User: The target is a STAS/SEC14 domain-containing protein from Chloroflexota, and the binder is a nanobody.

Target sequence: MDRIRFEDYKGKKVLIEDFSQMRPGPEFLALIAAAQKMIASQPQKSVLAVLDATGASFNNEILAAMKDFTKANTPYVKAAAVTGINGLLQVALSSISKFSGRSFNAFPTREAALDWLVQQ

Starting nanobody: EVQLVESGGGLVQPGRSLTLSCAASGSPKSDNWMGWYRQAPGKQRELVAAIFHDEINYADSVKGRFTISRDNAKNSIYLQMNSLRPEDTALYYCARYDLDKTGTYYWGQGTQVTVSS

Structure prediction before any mutation:
């Protein structure tokens, strides 16, 4: 199953960005690039996206790529939710938010994130 | 190998203050996140405060009362805990996440904070 995909959730088209269990390296970078390519193919201010980072590991290279990704996708995203960010990783989200100028809504589960997302 | 040693815990009365310290021993500095977690009996471990460069995050329950700080020269972080409440009673753990290569968590053994009359 593709990690980056559109799905129907309660009548709304949502983008699933499944970064779960990813480790730093070329595969993680390629996944970020695939997500950006799919988002950039959409009309401006149209994308409802959930990013699932459950169990994901980050290093400096991945963090920088995530910052660039978030900034670049901002014109296309109507609303974005994040799940799987716990503990110390919350400062990564803060750092990305500050760099990109975007606020993020974090949720304890993918389902909670999707429920919020379709109300936007 | 990184080792984290917490200190500064103790028994204090409500409304008093404590400062926790965590010293990281090991090799030259790497880019990393550090922070404090706490675990009360029968509860899940929860984040209290985290620091990465100039980015700081606090749990809502401690905002305005607790302050995290960092001394890079001593490879240490601190938690100033003011206006302590019985609900702050917990085992407090120092945690570190290294941003090199694979991303690795390190945990201390914990220091007990008890807030009671």
């Amino acid at each position: 199953m593709d990690r980056i995909r559109f799905e129907d959730y309660k009548g709304k088209k949502v983008l699933i960005e499944d970064f779960s269990q990813m480790r730093p390296g070329p595969e993680f970078l390629a996944l970020i690039a695939a997500a950006q390519k799919m988002i950039a193919s959409q009309p401006q201010k149209s994308v409802l996206a959930v990013l699932d980072a459950t169990g994901a590991s980050f290093n400096n290279e991945i963090l920088a790529a995530m910052k660039d990704f978030t900034k670049a996708n901002t014109p296309y995203v109507k609303a974005a939710a994040v799940t799987g960010i716990n503990g110390l990783l919350q400062v990564a989200l803060s750092s990305i938010s500050k760099f990109s100028g975007r606020s993020f809504n974090a949720f304890p589960t993918r389902e909670a994130a999707l429920d919020w997302l379709v109300q936007q | 190998e990184v080792q984290l040693v917490e200190s500064g815990g103790g028994l204090v009365q409500p409304g008093r203050s404590l400062t926790l310290s965590c010293a990281a021993s090991g090799s030259p500095k790497s880019d990393n996140w550090m922070g404090w977690y706490r675990q009360a009996p029968g509860k899940q471990r929860e984040l209290v405060a985290a620091i990465f460069h100039d980015e700081i995050n606090y749990a809502d329950s401690v905002k305005g009362r607790f302050t995290i700080s960092r001394d890079n020269a001593k490879n240490s972080i601190y938690l100033q805990m003011n206006s302590l409440r019985p609900e702050d009673t917990a085992l407090y753990y120092c945690a570190r996440y290294d941003l090199d290569k694979t991303g690795t968590y390190y945990w201390g053994q914990g220091t007990q904070v008890t807030v009671s009359s």

Where is the site?

Advisor: It spans two stretches of target loop and helix, around F58 to L63 and G87 to K98. Numbering is sequential along each chain, with no antibody scheme. All structures and outcomes here are a model's predictions, plausible but unverified by measurement.

User: In the binder's CDR2, D54 forms a salt bridge with target K98, and N57 hydrogen-bonds to target S94. Is D54L+N57D likely to harm binding?

Advisor: Yes, it is predicted to be harmful, so the start remains the running best. The model cannot place this candidate reliably. Losing the charge opposite target K98 may contribute, but the edits are not separated.

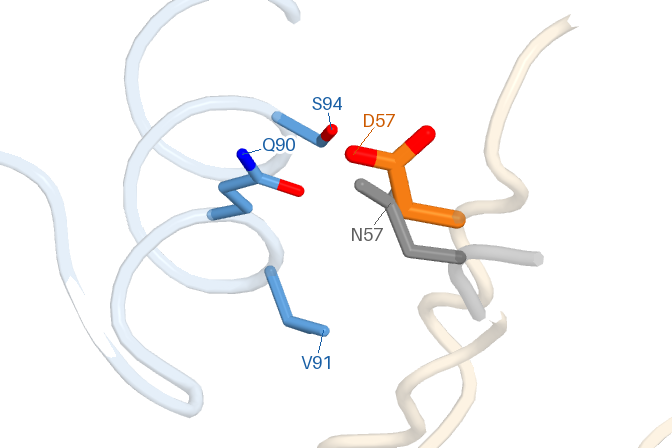
N57D is shown with the old side chain gray, the new one orange, and target Q90, V91 and S94 blue. Only one of the repeated predictions is pictured each time, with dashes for its possible hydrogen bonds; a bond that most other predictions lack is treated as absent in the text.

User: Binder H53 has no stable contact, while N57 bonds to target S94. What consequence does H53E+N57I have?

Advisor: Predicted binding becomes stronger, and both edits carry forward. E53 still lacks a steady partner, I57 rests against target Q90 and V91, and binder E55 picks up a hydrogen bond to S94. Isoleucine plausibly suits the nonpolar valine, though E53 may share the credit.

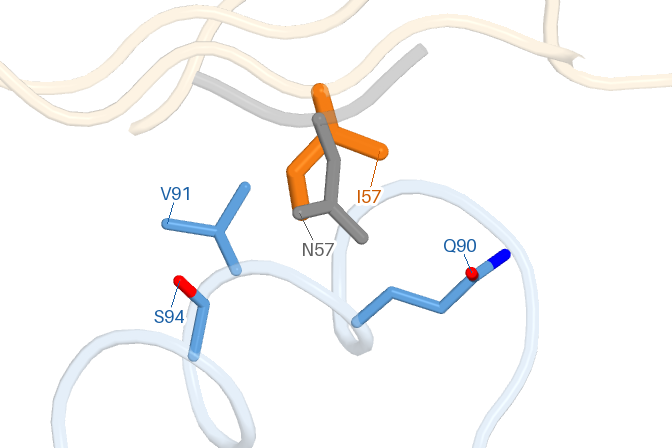
N57I is shown beside target Q90, V91 and S94.

User: M34 in CDR1 grazes target L88. L99 in CDR3 lies against target N59 and pairs backbones with N60. Where does M34W+L99H stand relative to the running best?

Advisor: Far behind in predicted binding, with no dependable bound arrangement. Tryptophan may crowd a position that usually faces the nanobody's core, or histidine may fit poorly in leucine's place.

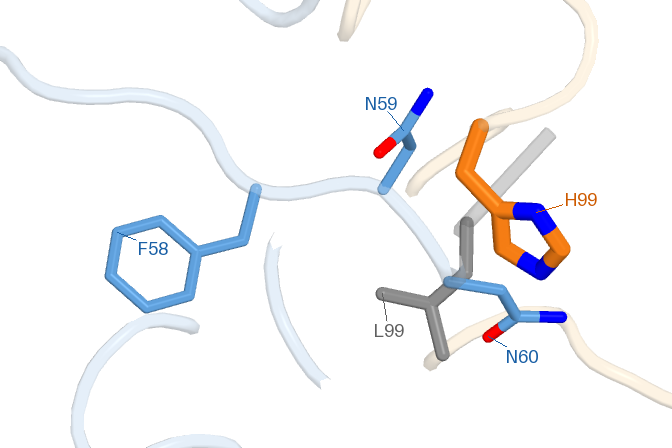
L99H is shown beside target F58, N59 and N60.

User: Binder D31 touches and hydrogen-bonds to target N60, and G35 brushes target L88. Is binding gained or reduced with D31Y+G35T?

Advisor: Greatly reduced, the model predicts, and the new contacts are uncertain. Both edits add bulk, so crowding is one possible cause.

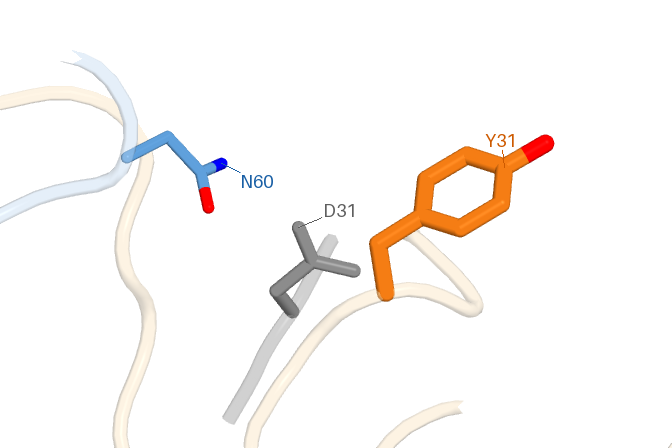
D31Y is shown beside target N60.

User: Binder K101 bonds through its backbone to target N59, and T102 skims target P24, S57 and F58. Is K101Y+T102P enhancing, neutral or detrimental?

Advisor: Strongly detrimental to computed affinity. No reliable placement emerges. Proline restricts the backbone and might distort CDR3, but the tyrosine could also be responsible.

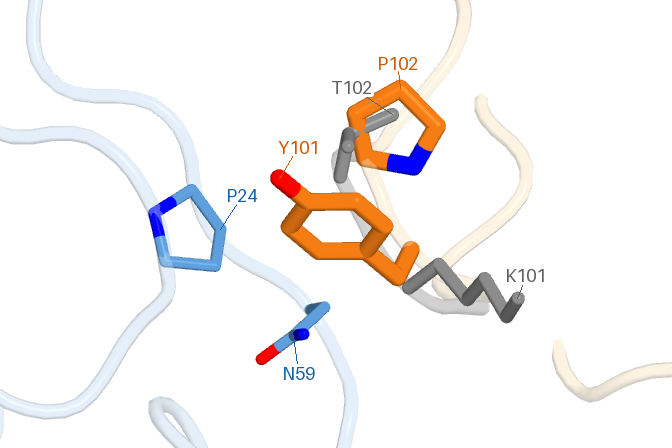
K101Y+T102P is shown beside target P24 and N59.

User: Binder E55 hydrogen-bonds to target S94 and forms a salt bridge with K98, while Y105 leans on target L88. Judge E55D+Y105G: does binding drop?

Advisor: No, predicted binding climbs sharply, making this the running best. D55 keeps the salt bridge but loses the S94 bond, and G105 hardly reaches L88. Binder Y37 moves its hydrogen bond from target L88 to G87, and binder Y97 gains contact with L88. Smaller side chains may let the interface resettle, but the contacts do not clearly explain the gain.

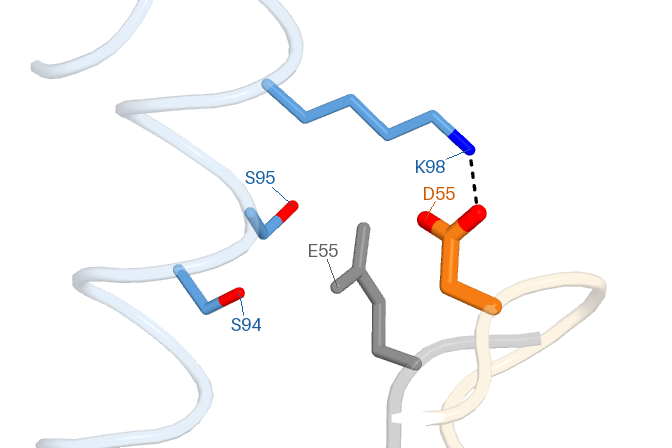
E55D is shown beside target S94, S95 and K98.

User: Binder I57 now contacts target V91 and S94. L99 sits against target N59 and N60, bonding to the latter through its backbone. Is I57P+L99N likely to be harmful?

Advisor: Yes, it is predicted to be very harmful. P57 keeps only the S94 contact, while N99 retains the backbone pairing and adds side-chain bonds to N60. Those bonds may not repay the lost nonpolar surface or proline's backbone constraint.

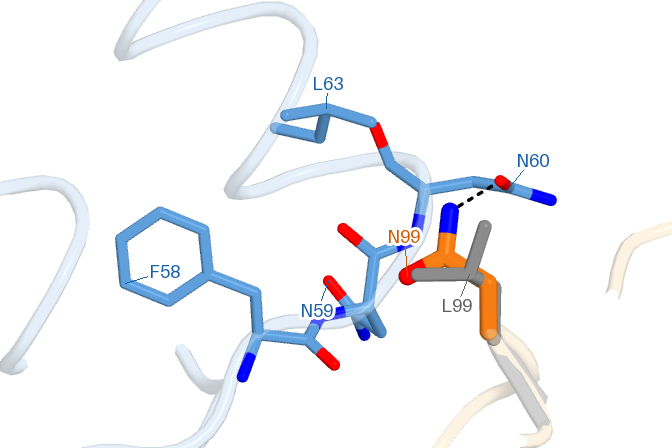
L99N is shown beside target F58, N59, N60 and L63.

User: Binder Y97 hydrogen-bonds to the backbone of target F58 and nestles among F58, L88 and L89. I57 meets target V91 and S94. What does I57F+Y97L do to binding?

Advisor: Modelled binding becomes much weaker, with no trustworthy arrangement. Leucine lacks tyrosine's ring and hydroxyl, a likely cost, although the larger F57 may also interfere.

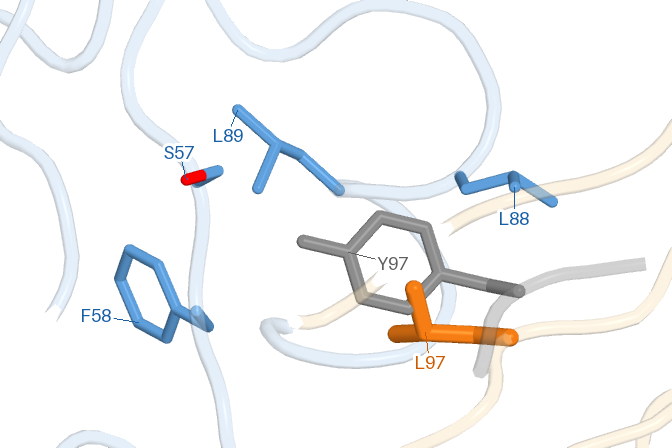
Y97L is shown beside target S57, F58, L88 and L89.

User: Binder I57 rests on target V91 and S94, and G105 scarcely meets target L88. Where does I57T+G105F stand against the running best?

Advisor: Far behind, by prediction. F105 contacts L88, but T57 only grazes target Q90, V91 and S94. The smaller, more polar threonine may cover this patch poorly, though its effect is not isolated.

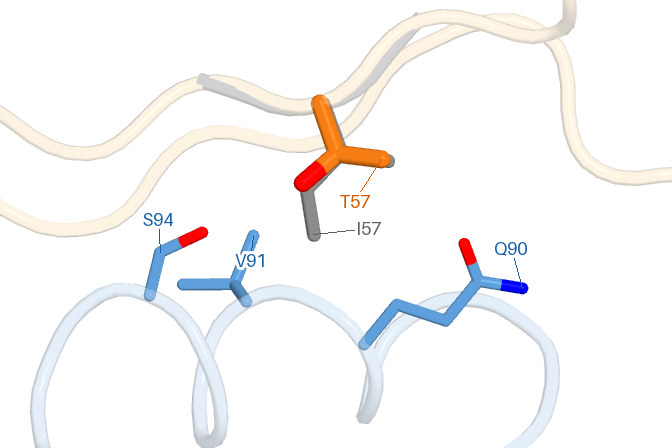
I57T is shown near target Q90, V91 and S94, with the old binder laid onto the new pose.

User: Binder D100 lightly touches target N59 and N60, I57 contacts target V91 and S94, and Y97 engages target F58, L88 and L89. Is binding gained or reduced with I57V+Y97F+D100E?

Advisor: Predicted binding is greatly reduced, and the binder shifts. V57 meets target S94 and S95, E100 reaches target P24, S57 and F58, and F97 lies against target L88 and V91. Without the hydroxyl, position 97 loses its bond to F58, which may help set the binder's orientation.

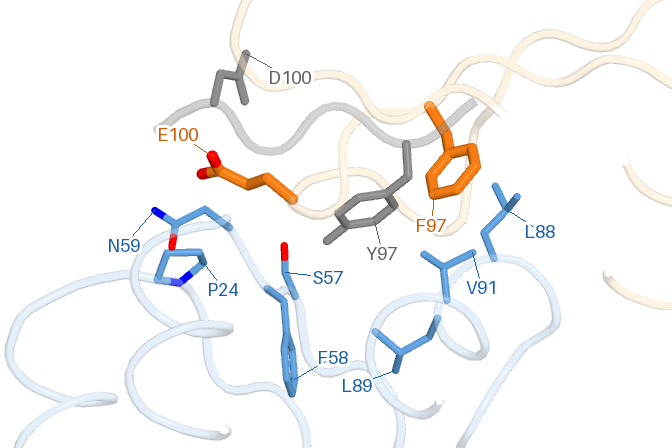
Y97F+D100E is shown with target residues including P24, F58, L88 and V91.

User: Binder D31 bonds to target N60, D55 pairs with target K98, and G103 brushes target S57, F58 and N59. How would you classify D31S+D55S+G103F?

Advisor: As strongly detrimental to predicted affinity, leaving the placement unresolved. Serine cannot keep the salt bridge, and phenylalanine may not fit where glycine does.

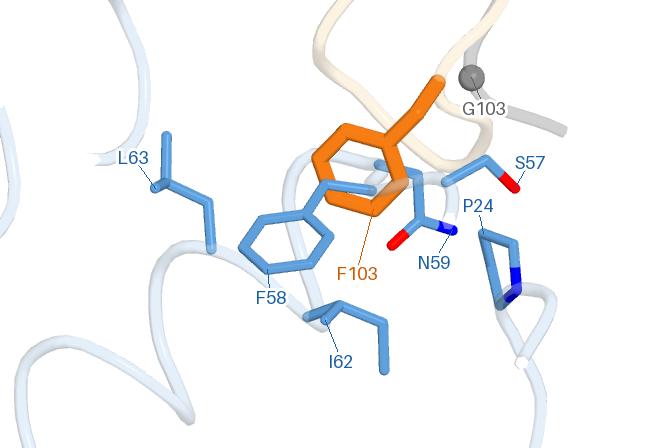
G103F is shown near target S57, F58 and N59, with the candidate laid onto the earlier design's pose.

User: Binder Y97 engages target F58, L88 and L89, K101 bonds to target N59, and Y106 grazes target L88. Judge Y97L+K101A+Y106F: does binding drop?

Advisor: Yes, it drops steeply in the model. L97 retains only L88, A101 preserves the backbone bond, and F106 has no stable contact. Binder D31 also loses its bond to target N60. Removing Y97 is again a plausible cause.

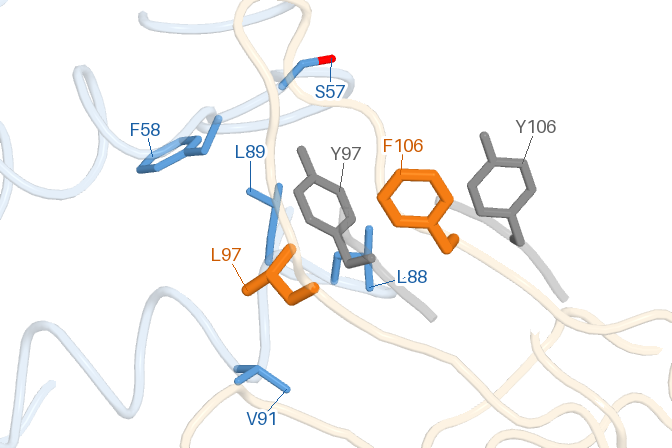
Y97L+Y106F is shown with target residues including F58, L88 and L89.

User: Binder F52 lies against target L63, V91 and S95, Y97 engages target F58, L88 and L89, and G103 skims target S57 to N59. Is F52M+Y97I+G103N likely to hurt?

Advisor: Yes, a large loss is predicted. The binder shifts, leaving M52 just brushing target N60 and I97 against target L88 and V91. N103 bonds to the backbone of target F58, but this apparently cannot offset the loss of two aromatic side chains.

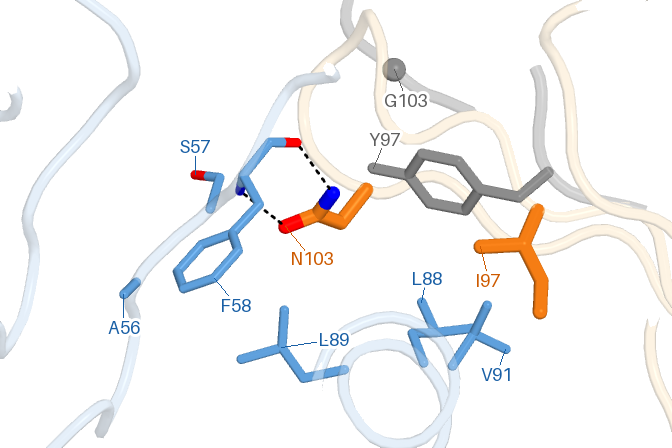
Y97I+G103N is shown near target S57, F58, L88 and V91, with the old binder laid onto the new pose.

User: Binder W33 bonds to the backbone of target L88 and covers L88, V91 and A92. T102 grazes target P24 and S57, and G105 grazes target L88. What consequence does W33P+T102G+G105Y have?

Advisor: Binding is expected to strengthen, and all three edits carry forward. P33 and G102 make only light contacts, while Y105 returns to L88. Binder A50 now meets target V91, and Y37 bonds to L88 again, though binder D31 lets go of target N60. Removing tryptophan may let its neighbours settle closer, but no edit can claim the gain alone.

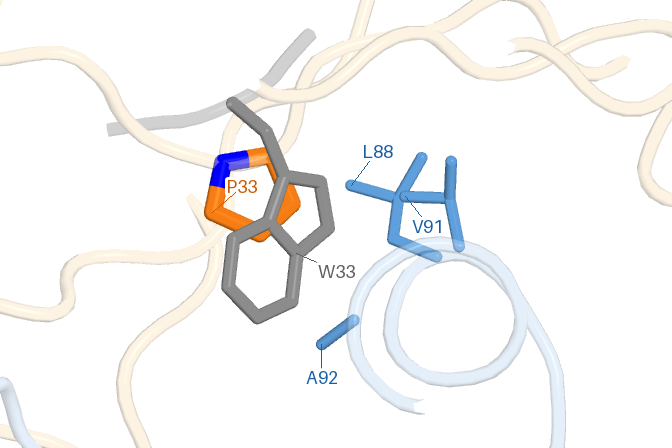
W33P is shown beside target L88, V91 and A92.

User: Binder F52 now contacts target L63, V91, A92 and S95, and G103 brushes target S57 and F58. Where does F52M+G103L stand?

Advisor: Behind the running best in predicted binding. M52 keeps those partners except S95, and L103 only skims target R23 and S57. Binder E53 also loses a hydrogen bond to S95. The ring may fit this helical surface better, or CDR3 may favor glycine's flexibility.

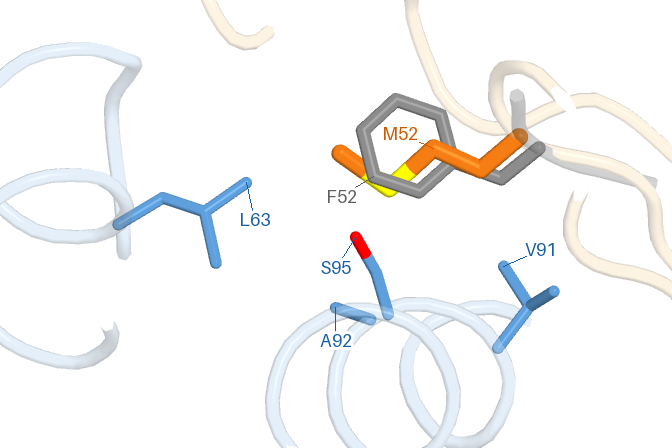
F52M is shown beside target L63, V91, A92 and S95.

User: Binder D55 now bonds to target S94 and pairs with K98, while D98 hardly touches target F58. Is binding gained or reduced with D55E+D98S?

Advisor: Gained, the model predicts, so both edits stay. E55 keeps those interactions and also reaches target S95, while S98 has no steady partner. Binder G103 gains a backbone pairing with target F58, as L99 and D100 lose bonds to target N60. Longer reach or a rearranged CDR3 may help, but each acid at position 55 appears in an improved candidate.

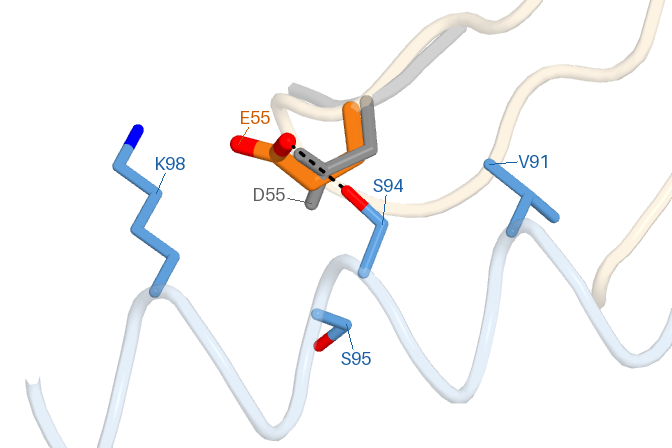
D55E is shown beside target V91, S94, S95 and K98.

User: Which design is best overall?

Advisor: The one carrying W33P+H53E+N57I+D98S+T102G, with E55 and Y105 back at their starting identities. It is predicted to bind far better than the start, with a confidently modelled interface.

Its sequence: EVQLVESGGGLVQPGRSLTLSCAASGSPKSDNPMGWYRQAPGKQRELVAAIFEDEIIYADSVKGRFTISRDNAKNSIYLQMNSLRPEDTALYYCARYSLDKGGTYYWGQGTQVTVSS

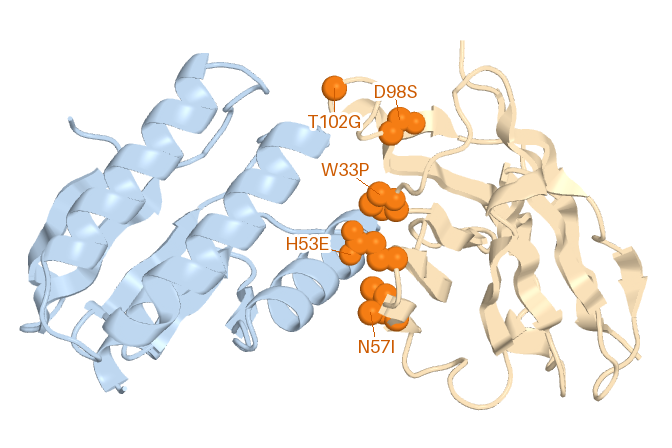
The whole final complex is shown with the target pale blue, the binder pale orange, and side chains that differ from the start as orange spheres.

User: What does this target want from a binder?

Advisor: The predictions favor nonpolar cover for target L88 and V91, with binder Y37, Y97 and Y105 around the leucine, and A50, F52 and I57 around the valine. They also favor an acidic CDR2, where E53 pairs with target K67, and D54 and either acid at 55 pair with target K98. Along target F58 to N60, they favor the binder's Y97 hydroxyl, leucine at 99 and glycine at 103. A large side chain at binder position 33 appears dispensable.

They disfavor replacing Y97, F52 or I57, removing the acids facing K98, making 99 polar or enlarging 103. Because every candidate combines edits, these preferences remain inferences.